The target is a beta-lactamase-inhibitor-like PepSY-like domain-containing protein from Niastella yeongjuensis, possibly a single domain of it: MEEKIADNVQKKFSKNFPGITGEVWATLRNGYEVVFKNGKVQNRVFLTRKGNIKYQISYYTEAELPADVRKRVKSEFFDYNIFCVQEINYNQAKIYLVTLEDKTTWKVLRLDDNEMEVYKEFVKG

The starting binder is a nanobody, numbered sequentially along its chain: QVQLVESGGGLVQAGGSLRLSCAASGFTYIDGMMAWYRQAPGKEREWVAAIQLTLGLTKYADSVKGRFTISRDNAKNTVYLQMNSLKPEDTAVYYCYVGSSLGYWGQGTQVTVSA

Co-folded model of the target and the binder:
Amino acid sequence: MEEKIADNVQKKFSKNFPGITGEVWATLRNGYEVVFKNGKVQNRVFLTRKGNIKYQISYYTEAELPADVRKRVKSEFFDYNIFCVQEINYNQAKIYLVTLEDKTTWKVLRLDDNEMEVYKEFVKG
Amino acid sequence: QVQLVESGGGLVQAGGSLRLSCAASGFTYIDGMMAWYRQAPGKEREWVAAIQLTLGLTKYADSVKGRFTISRDNAKNTVYLQMNSLKPEDTAVYYCYVGSSLGYWGQGTQVTVSA
């Protein structure tokens, strides 16, 4: 049985993400979570009870990473493979979490407009 | 507080199979990476497999490719390692790992593969 979502919330979702099908909704204490794929990008969107976007997390691989962000990553980590990317959009701020690997390590970089830093790393062995 | 509990280890003959489980609690999947490591007696801990939980992307150490499969059950916050065609060289304590600023390890589960 499908979970019923308020008509105005669904209408706002469709306006913000036209052409999306197969989205999965979850009701949260103070809003909704919507999970959907848009092309090669997996998305989790968190909505207010009125259907306004609180924030969005997009998941994808190197192929979908904006070229300028990729260039910044490769300028320092040129020998690393870009395994996956999480893009966080909140209040017009954008943060990238870029998971890198080489033969011996995994790293997660955090990037915003101004900075790039190693946020996490762990050993392969 | 993050808690990782491994289970499913045991004694098995070469060529056999085991499925390991790692149940996670108190964990936020912000970066979405979980992994299995193993440590054989007298050796350093080595990475075995990783999964990105949202995209389902997996990566394997060369020594286990084609024999081991990592997977996740979203409803149970549990990661699995299906180990097929086991060899004596796979004998080790297997650890679940969650990458965070500090890194969290489970207590480990023993896998012993007899000839």
């Amino acid at each position: 049985m499908e979970e019923k979502i308020a008509d105005n919330v669904q209408k706002k979702f469709s306006k913000n993400f036209p052409g999306i099908t197969g989205e999965v909704w979850a009701t949260l204490r103070n809003g909704y979570e919507v999970v959907f794929k848009n092309g090669k990008v997996q998305n989790r969107v968190f909505l207010t009870r009125k259907g306004n976007i609180k924030y969005q997390i997009s998941y994808y691989t190197e192929a979908e990473l904006p070229a300028d962000v990729r260039k910044r990553v490769k300028s320092e980590f040129f020998d690393y493979n870009i395994f996956c990317v999480q893009e966080i959009n909140y209040n017009q701020a954008k943060i990238y979490l870029v998971t890198l690997e080489d033969k011996t390590t995994w790293k997660v970089l955090r990037l915003d407009d101004n900075e790039m830093e190693v946020y996490k790393e762990f050993v392969k062995g | 507080q993050v808690q990782l509990v491994e289970s499913g280890g045991g004694l098995v003959q070469a060529g056999g199979s085991l499925r390991l489980s790692c149940a996670a609690s108190g964990f936020t999947y912000i970066d979405g990476m979980m992994a299995w490591y193993r440590q054989a007696p007298g050796k350093e801990r080595e990475w075995v497999a990783a999964i990105q939980l949202t995209l389902g992307l997996t990566k394997y150490a060369d020594s286990v490719k084609g024999r081991f499969t990592i997977s996740r059950d979203n409803a149970k916050n549990t990661v699995y390692l299906q180990m097929n065609s086991l060899k004596p060289e796979d004998t080790a304590v297997y650890y679940c790992y969650v990458g965070s600023s500090l890194g969290y390890w489970g207590q480990g589960t023993q896998v012993t593969v007899s000839a």

The site lies mostly on the target's strands and mixes aromatic residues, such as Tyr59, Phe83, Trp106 and Phe122, with polar and charged ones, such as Gln86, Glu101 and Lys120. The binder meets it with all three CDR loops and with framework residues Tyr37 and Trp47. Nothing here is measured: every structure and binding effect is a computational prediction. Each step edits the best design so far and is judged against it.

Is a binder carrying Met33Tyr and Gly99Ile predicted to bind worse?

Result: Yes, far worse. In CDR1, Met33 lies against target Phe83 and Trp106; tyrosine keeps Phe83, reaches Cys84 and hydrogen-bonds to Thr99, but loses Trp106. In CDR3, isoleucine meets target Phe122 but gives up glycine's backbone hydrogen bond to Lys120. Either loss could be responsible, and neither edit is kept.

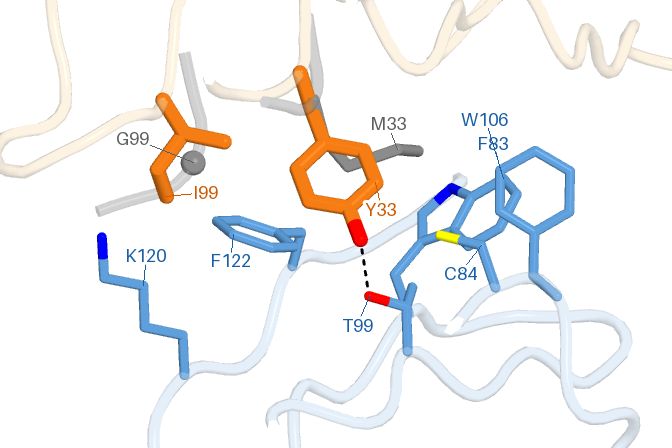
Met33Tyr and Gly99Ile with target Phe83, Trp106, Lys120 and Phe122; old side chains are gray, new ones orange and target residues blue. Here and below, any dashes link polar atoms that lie close in one sampled model; the text counts only contacts that most of the models share.

Does Thr54Val favour or disfavour predicted binding?

Result: It favours it. This CDR2 threonine rests on target Tyr59, and valine touches Gln42 as well. Binder Asp31 also gains packing and a hydrogen bond with Tyr59. Replacing a hydroxyl with a methyl probably suits the aromatic neighbour without adding bulk. Val54 is carried forward.

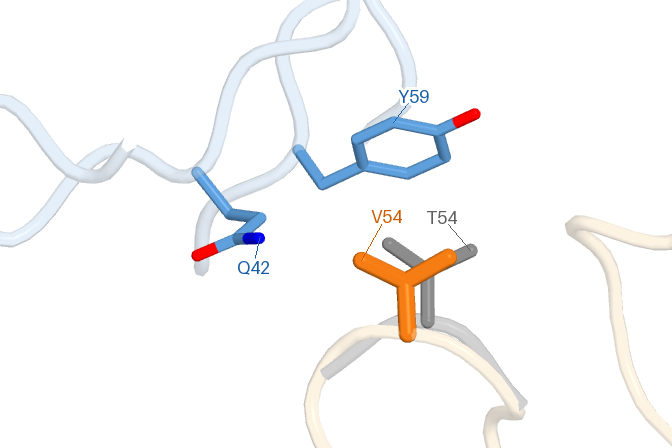
Thr54Val with target Gln42 and Tyr59.

Is the Gly103Arg variant expected to be a stronger binder?

Result: No, weaker. Gly103 in CDR3 only grazes target Lys120, and arginine finds no lasting partner, while binder Asp31 loses its hold on target Tyr59. The cost may be indirect, through the shape of the loop. Glycine stays.

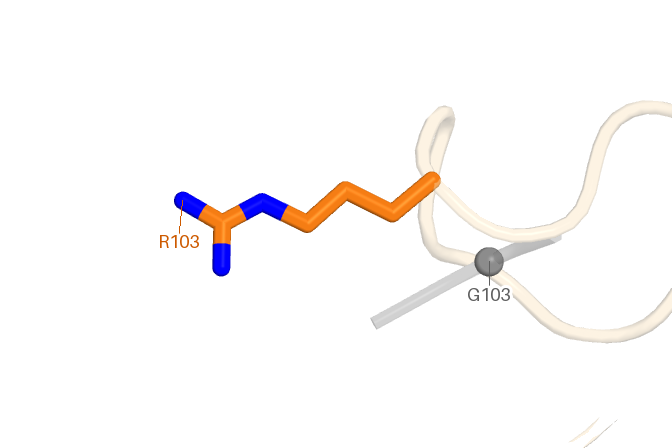
Gly103Arg, with the old binder laid onto the new pose and no target residue close enough to draw.

Do Met33Leu and Gln52Asn leave the predicted affinity intact?

Result: No, it drops. Leucine keeps methionine's partners, target Phe83 and Trp106, but the shorter asparagine in CDR2 only brushes Cys84, where glutamine packs. Binder Asp31 again lets go of target Tyr59. The two effects cannot be separated, and the pair is set aside.

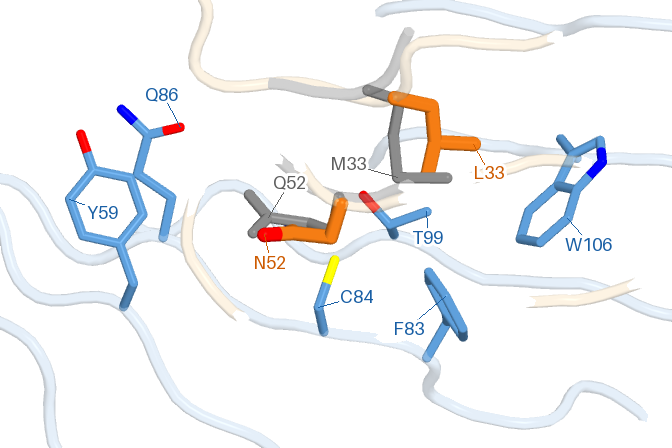
Met33Leu and Gln52Asn with target Phe83, Cys84 and Trp106.

Is the Leu57Phe variant modelled to bind worse?

Result: Yes, far worse. Leu57 in CDR2 sits against target Phe83, and with phenylalanine the binder has no reliable placement. Two aromatic rings can stack well, but this spot seems to suit leucine's size and shape better. Leucine stays.

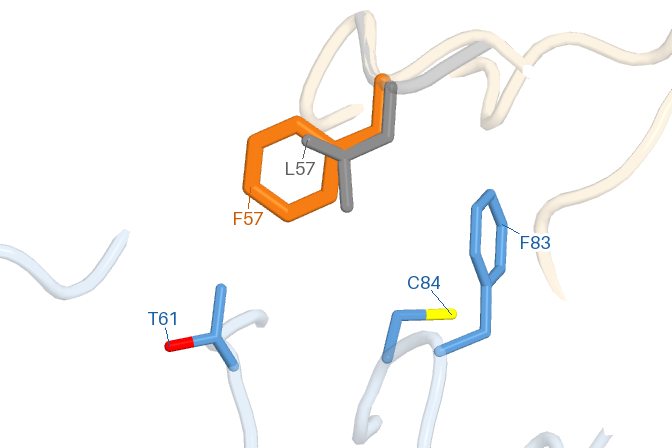
Leu57Phe with target Thr61, Phe83 and Cys84.

Do Gly32Val, Gly99Ala, Ser101Arg and Leu102Asp together help or hinder predicted binding?

Result: They help. All four old residues make only glancing contact. Now Val32 in CDR1 packs against target Tyr59 and Gln86. In CDR3, Ala99 meets target Phe122 and forms a backbone hydrogen bond to Lys120, Arg101 lies against Tyr119, and Asp102 has no steady partner.

Elsewhere, the backbones of binder Tyr29 and Ile30 hydrogen-bond to target Tyr59 and Gln86 respectively, and binder Ala50 reaches Trp106. These gains apparently outweigh the loss of Asp31's contacts with target Tyr59 and Trp47's backbone bond to target Lys124. No single edit can be credited, and all four are carried forward.

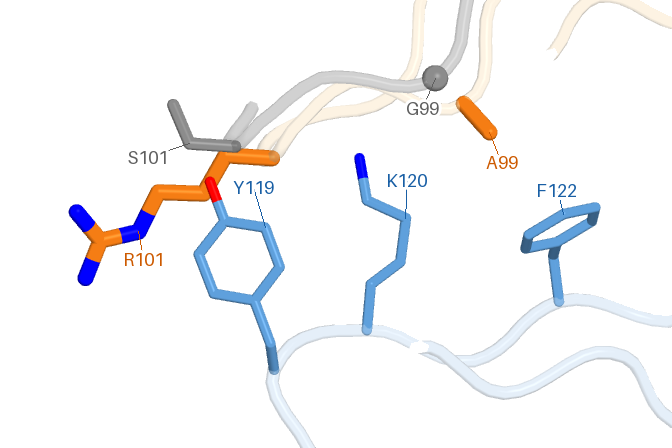
Ser101Arg and Gly99Ala with target Tyr119, Lys120 and Phe122.

Do Gln52Asn and Leu53Thr make a stronger binder in the model?

Result: Yes, stronger, although the contacts at these CDR2 positions do not explain it. Asparagine again loosens the contact with target Cys84, and neither residue at 53 holds the target. Elsewhere, binder Ile30 gains target Ile57 and Asp31 hydrogen-bonds to target Tyr119, while Ala99 loses its bond to target Lys120. Gln52Asn has now appeared in both a loss and a gain, so its company seems to matter. Both edits are kept.

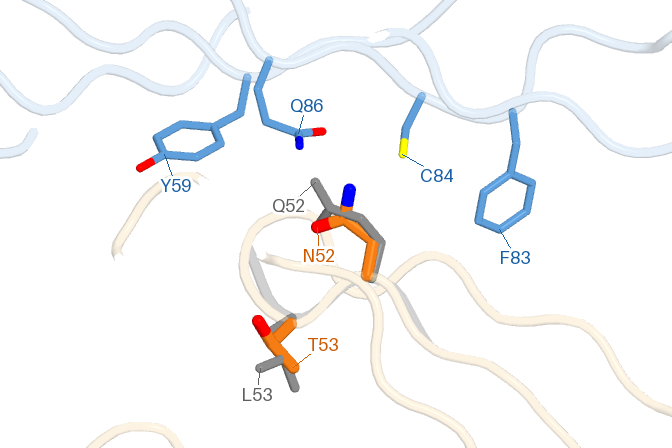
Gln52Asn and Leu53Thr with target Tyr59, Phe83, Cys84 and Gln86.

Does the computed affinity survive Leu55Lys, Leu57Met, Tyr97Ala and Gly103His?

Result: No, it falls sharply, and no dependable complex emerges. Beforehand, Leu55 in CDR2 rests on target Tyr59 and Tyr60, Leu57 on Phe83, and Tyr97 in CDR3 on Phe122, while Gly103 is peripheral. Adding a charge at 55 and removing the ring at 97 could each spoil nonpolar packing, but neither is tested alone. All four are discarded.

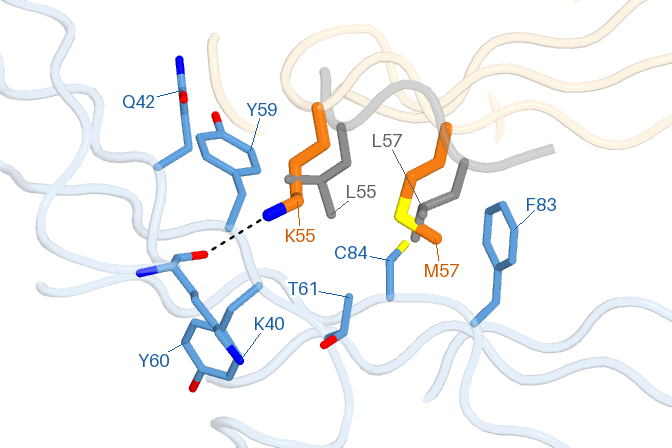
Leu55Lys and Leu57Met with target Tyr59, Tyr60 and Phe83.

Is a variant with Leu55Ile, Leu57Phe, Tyr97Lys and Asp102Val expected to bind worse?

Result: Yes, far worse, again with no trustworthy placement. The same aromatic contacts are at stake, whereas Asp102 scarcely reaches target Lys120. Leu57Phe is damaging alone in an earlier design and may suffice here, so we learn little about its companions. None is kept.

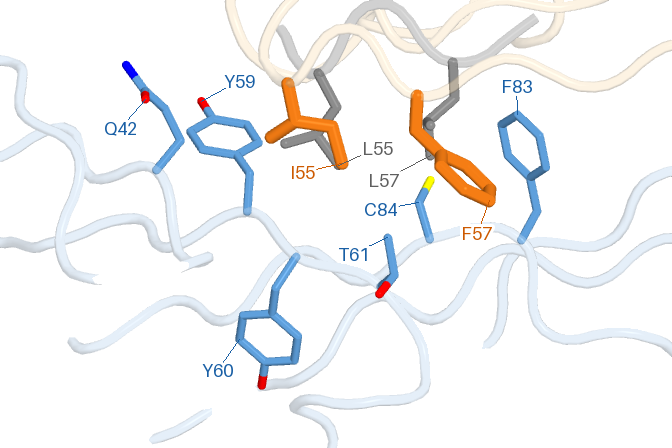
Leu55Ile and Leu57Phe with target Tyr59, Tyr60 and Phe83.

Does Arg101Tyr favour or disfavour modelled binding?

Result: It disfavours it. Arginine sits near the like-charged target Arg110, yet packs against Tyr119; tyrosine only skims Tyr119 and Lys120. Binder Asp31 also loses its bond to Tyr119, though Tyr29 gains one to target Glu33. Arginine's long, flexible side chain apparently earns more by packing than it pays in repulsion, and it stays.

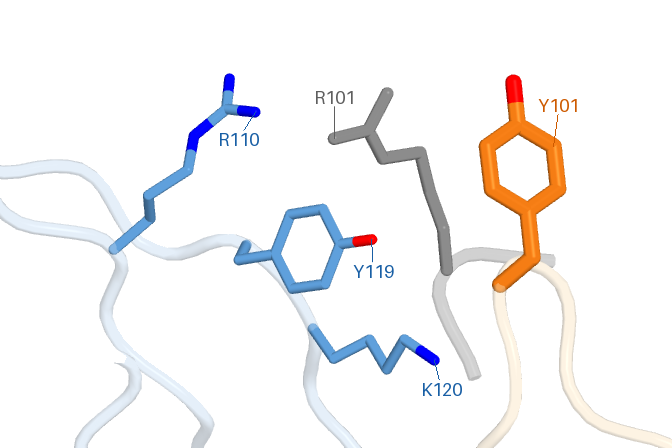
Arg101Tyr with target Arg110, Tyr119 and Lys120.

Are Asp31Asn and Ser100Ala predicted to give a stronger binder?

Result: No, a far weaker one. Asparagine loses aspartate's hydrogen bond to target Tyr119, while position 100 in CDR3 remains marginal. Binder Ile30, Met33 and Tyr37 also lose packing against target Ile57, Trp106 and Val123, respectively. A charged carboxylate may be the better acceptor for the tyrosine hydroxyl, though Ser100Ala could share the blame. Both are dropped.

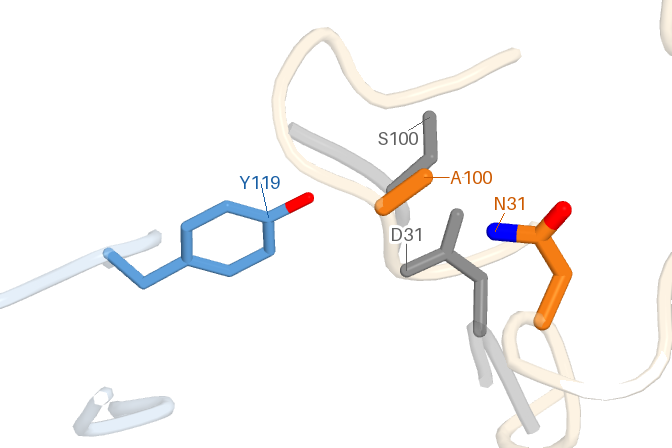
Ser100Ala and Asp31Asn with target Tyr119.

Do Tyr29Leu, Val54Met, Ala99Leu and Arg101Trp preserve the expected affinity?

Result: No, it drops steeply. Tyr29 in CDR1 packs against target Arg44 and Phe46 and bonds through its backbone to Tyr59; leucine does none of this. Tryptophan loses arginine's packing on target Tyr119, and binder Ile30 loses Ile57, Gln86 and Ile88. Met54 and Leu99 do reach further, to target Arg44 and Trp106 respectively, and Asp31 gains a salt bridge with Arg44. These gains seem unable to replace the lost contacts, and the set is rejected.

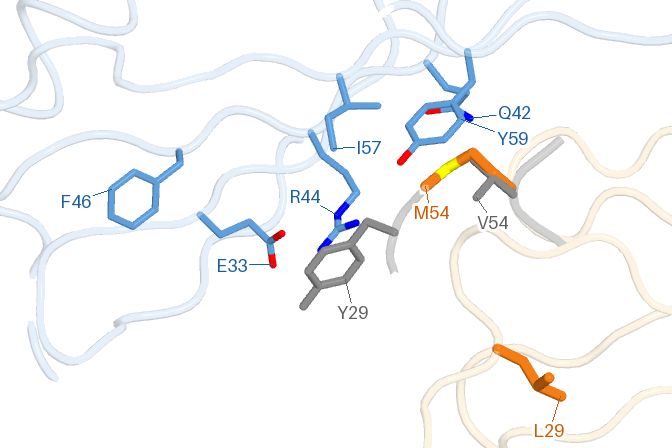
Val54Met and Tyr29Leu with target Gln42, Arg44, Phe46 and Tyr59.

Is the variant with Leu57Asp and Ser100Thr computed to bind worse?

Result: Yes, worse. Aspartate still touches target Phe83, but a carboxylate is probably a poorer partner than leucine for that ring. Threonine, like serine, hardly engages the target. Binder Asp31 and Tyr37 also lose target Tyr119 and Val123, respectively. Neither edit is kept.

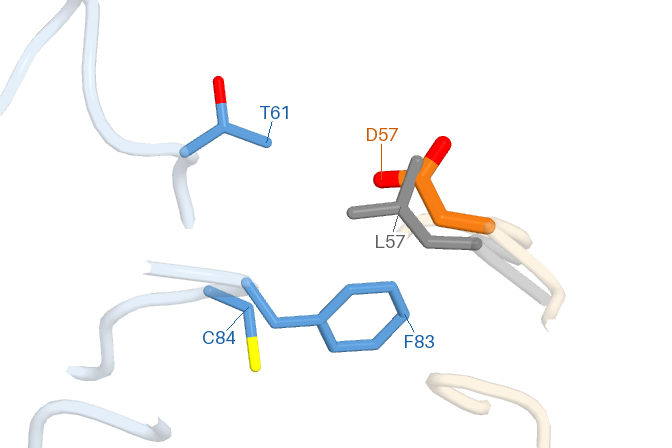
Leu57Asp with target Thr61, Phe83 and Cys84.

Do Val32Pro, Met33Leu, Thr53Leu and Arg101Ser work for or against predicted binding?

Result: Against it. Proline keeps valine's contacts with target Tyr59 and Gln86, and position 53 still has no partner. Leu33, however, trades target Phe83, Thr99 and Trp106 for Phe122, and Ser101 loses Tyr119. Binder Tyr29 and Ile30 also shed packing. The cause may be shared, and all four are left behind.

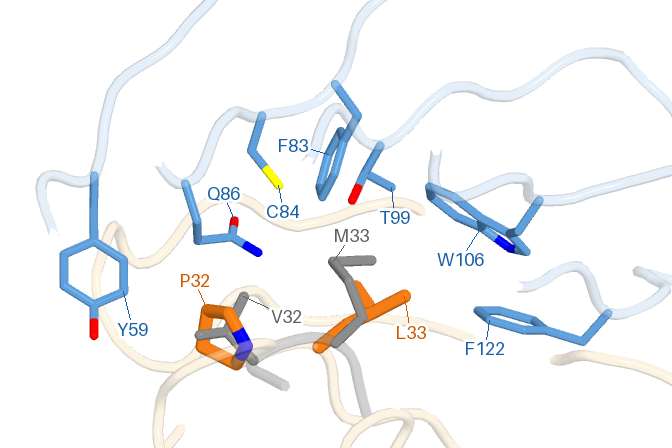
Met33Leu and Val32Pro with target Tyr59, Phe83, Gln86, Trp106 and Phe122.

Is the Asp31Ser variant a stronger binder by prediction?

Result: No, weaker. Serine loses the hydrogen bond to target Tyr119, and neighbouring Ile30 slips off target Ile57 and Leu97. This single edit supports the inference that aspartate, which neither serine nor asparagine replaces, helps seat CDR1. Asp31 stays.

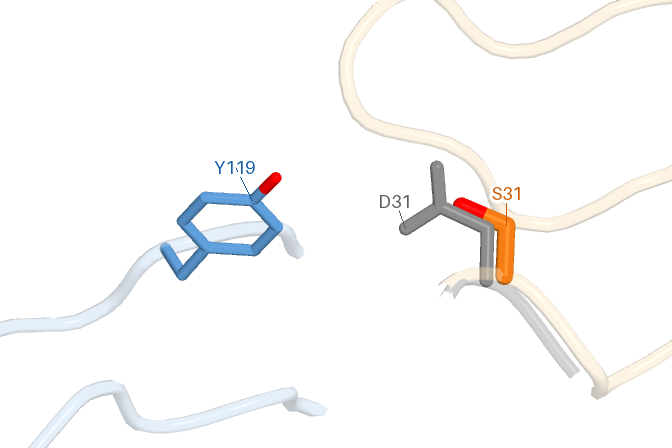
Asp31Ser with target Tyr119.

Do Asp102Thr and Gly103Gln leave the modelled affinity intact?

Result: No, it declines. Both positions only graze target Lys120 before and after, with glutamine also brushing Glu121, so local contacts explain little. Further away, binder Asp31 loses target Tyr119 and Met33 loses target Thr99. The pair is dropped.

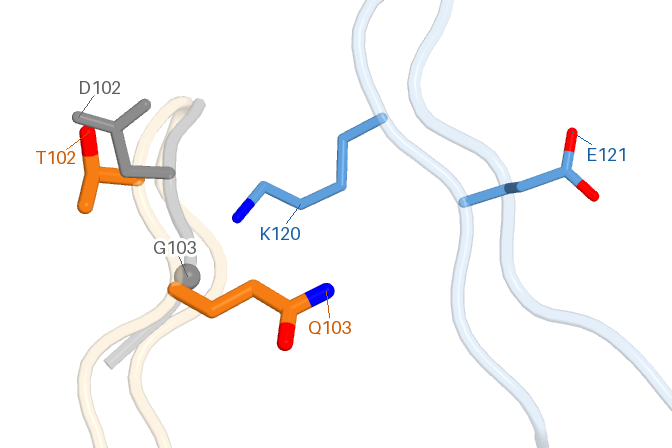
Gly103Gln and Asp102Thr with target Lys120 and Glu121.

Is the Gly103Trp variant predicted to bind worse?

Result: Yes, worse. Glycine's faint contact with target Lys120 gives way to a ring with no stable partner. New hydrogen bonds appear elsewhere, but binder Ile30, Asp31 and Met33 lose target Ile57, Tyr119 and Thr99, respectively. As with the other replacements here, a side chain may disturb a loop conformation that glycine permits. Glycine stays.

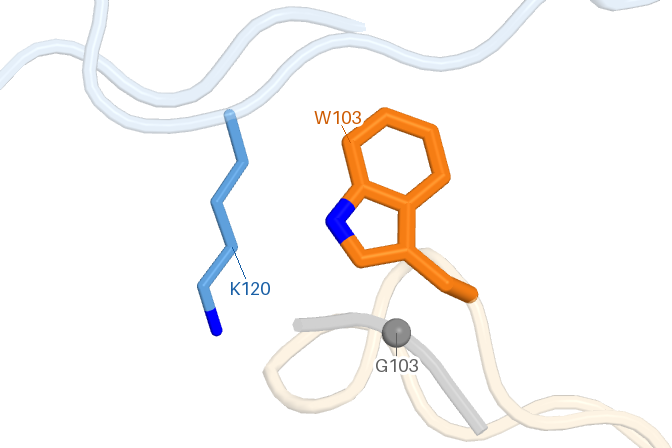
Gly103Trp with target Lys120.

The best design overall carries Gly32Val, Gln52Asn, Leu53Thr, Thr54Val, Gly99Ala, Ser101Arg and Leu102Asp, and it is predicted to bind far better than the start, through a confidently modelled interface: QVQLVESGGGLVQAGGSLRLSCAASGFTYIDVMMAWYRQAPGKEREWVAAINTVLGLTKYADSVKGRFTISRDNAKNTVYLQMNSLKPEDTAVYYCYVASRDGYWGQGTQVTVSA

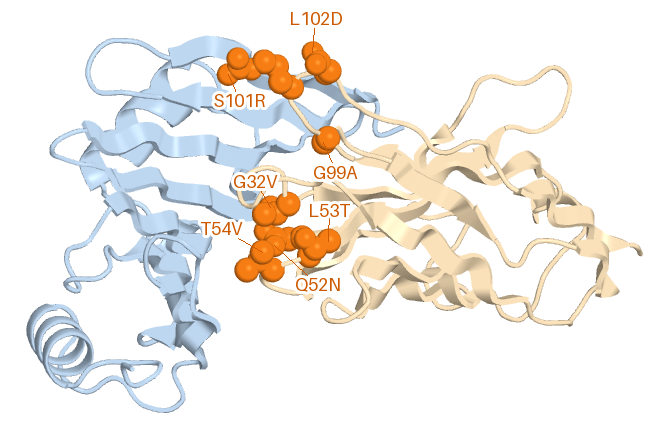
The whole final complex, with the target pale blue, the binder pale orange and the side chains that differ from the start as orange spheres.

So what does this target want from a binder? The predictions favour well-fitted, mostly nonpolar side chains against its aromatic residues. In CDR1, that means Tyr29 on target Arg44 and Phe46, Ile30 on Ile57, Ile88 and Leu97, Val32 on Tyr59 and Gln86, and Met33 on Phe83, Thr99 and Trp106. In CDR2, it means Val54 and Leu55 around target Tyr59 and Leu57 against Phe83. In CDR3, Tyr97 and a small Ala99 cover target Phe122. Many of these are tested only in groups, and the clearest single-edit support is for Val54 and Leu57.

Among polar residues, the predictions favour Asp31 for its hydrogen bond and Arg101 for its packing, both with target Tyr119. Binder Lys59, salt-bridged to target Glu101, and framework Tyr37 and Trp47 also hold the modelled interface, although they are never varied. The predictions argue against an aromatic ring or an acid at binder position 57, against replacing Asp31 or Arg101, and against bulky side chains in place of Gly103. A new contact tends not to pay when it comes with a looser grip from CDR1.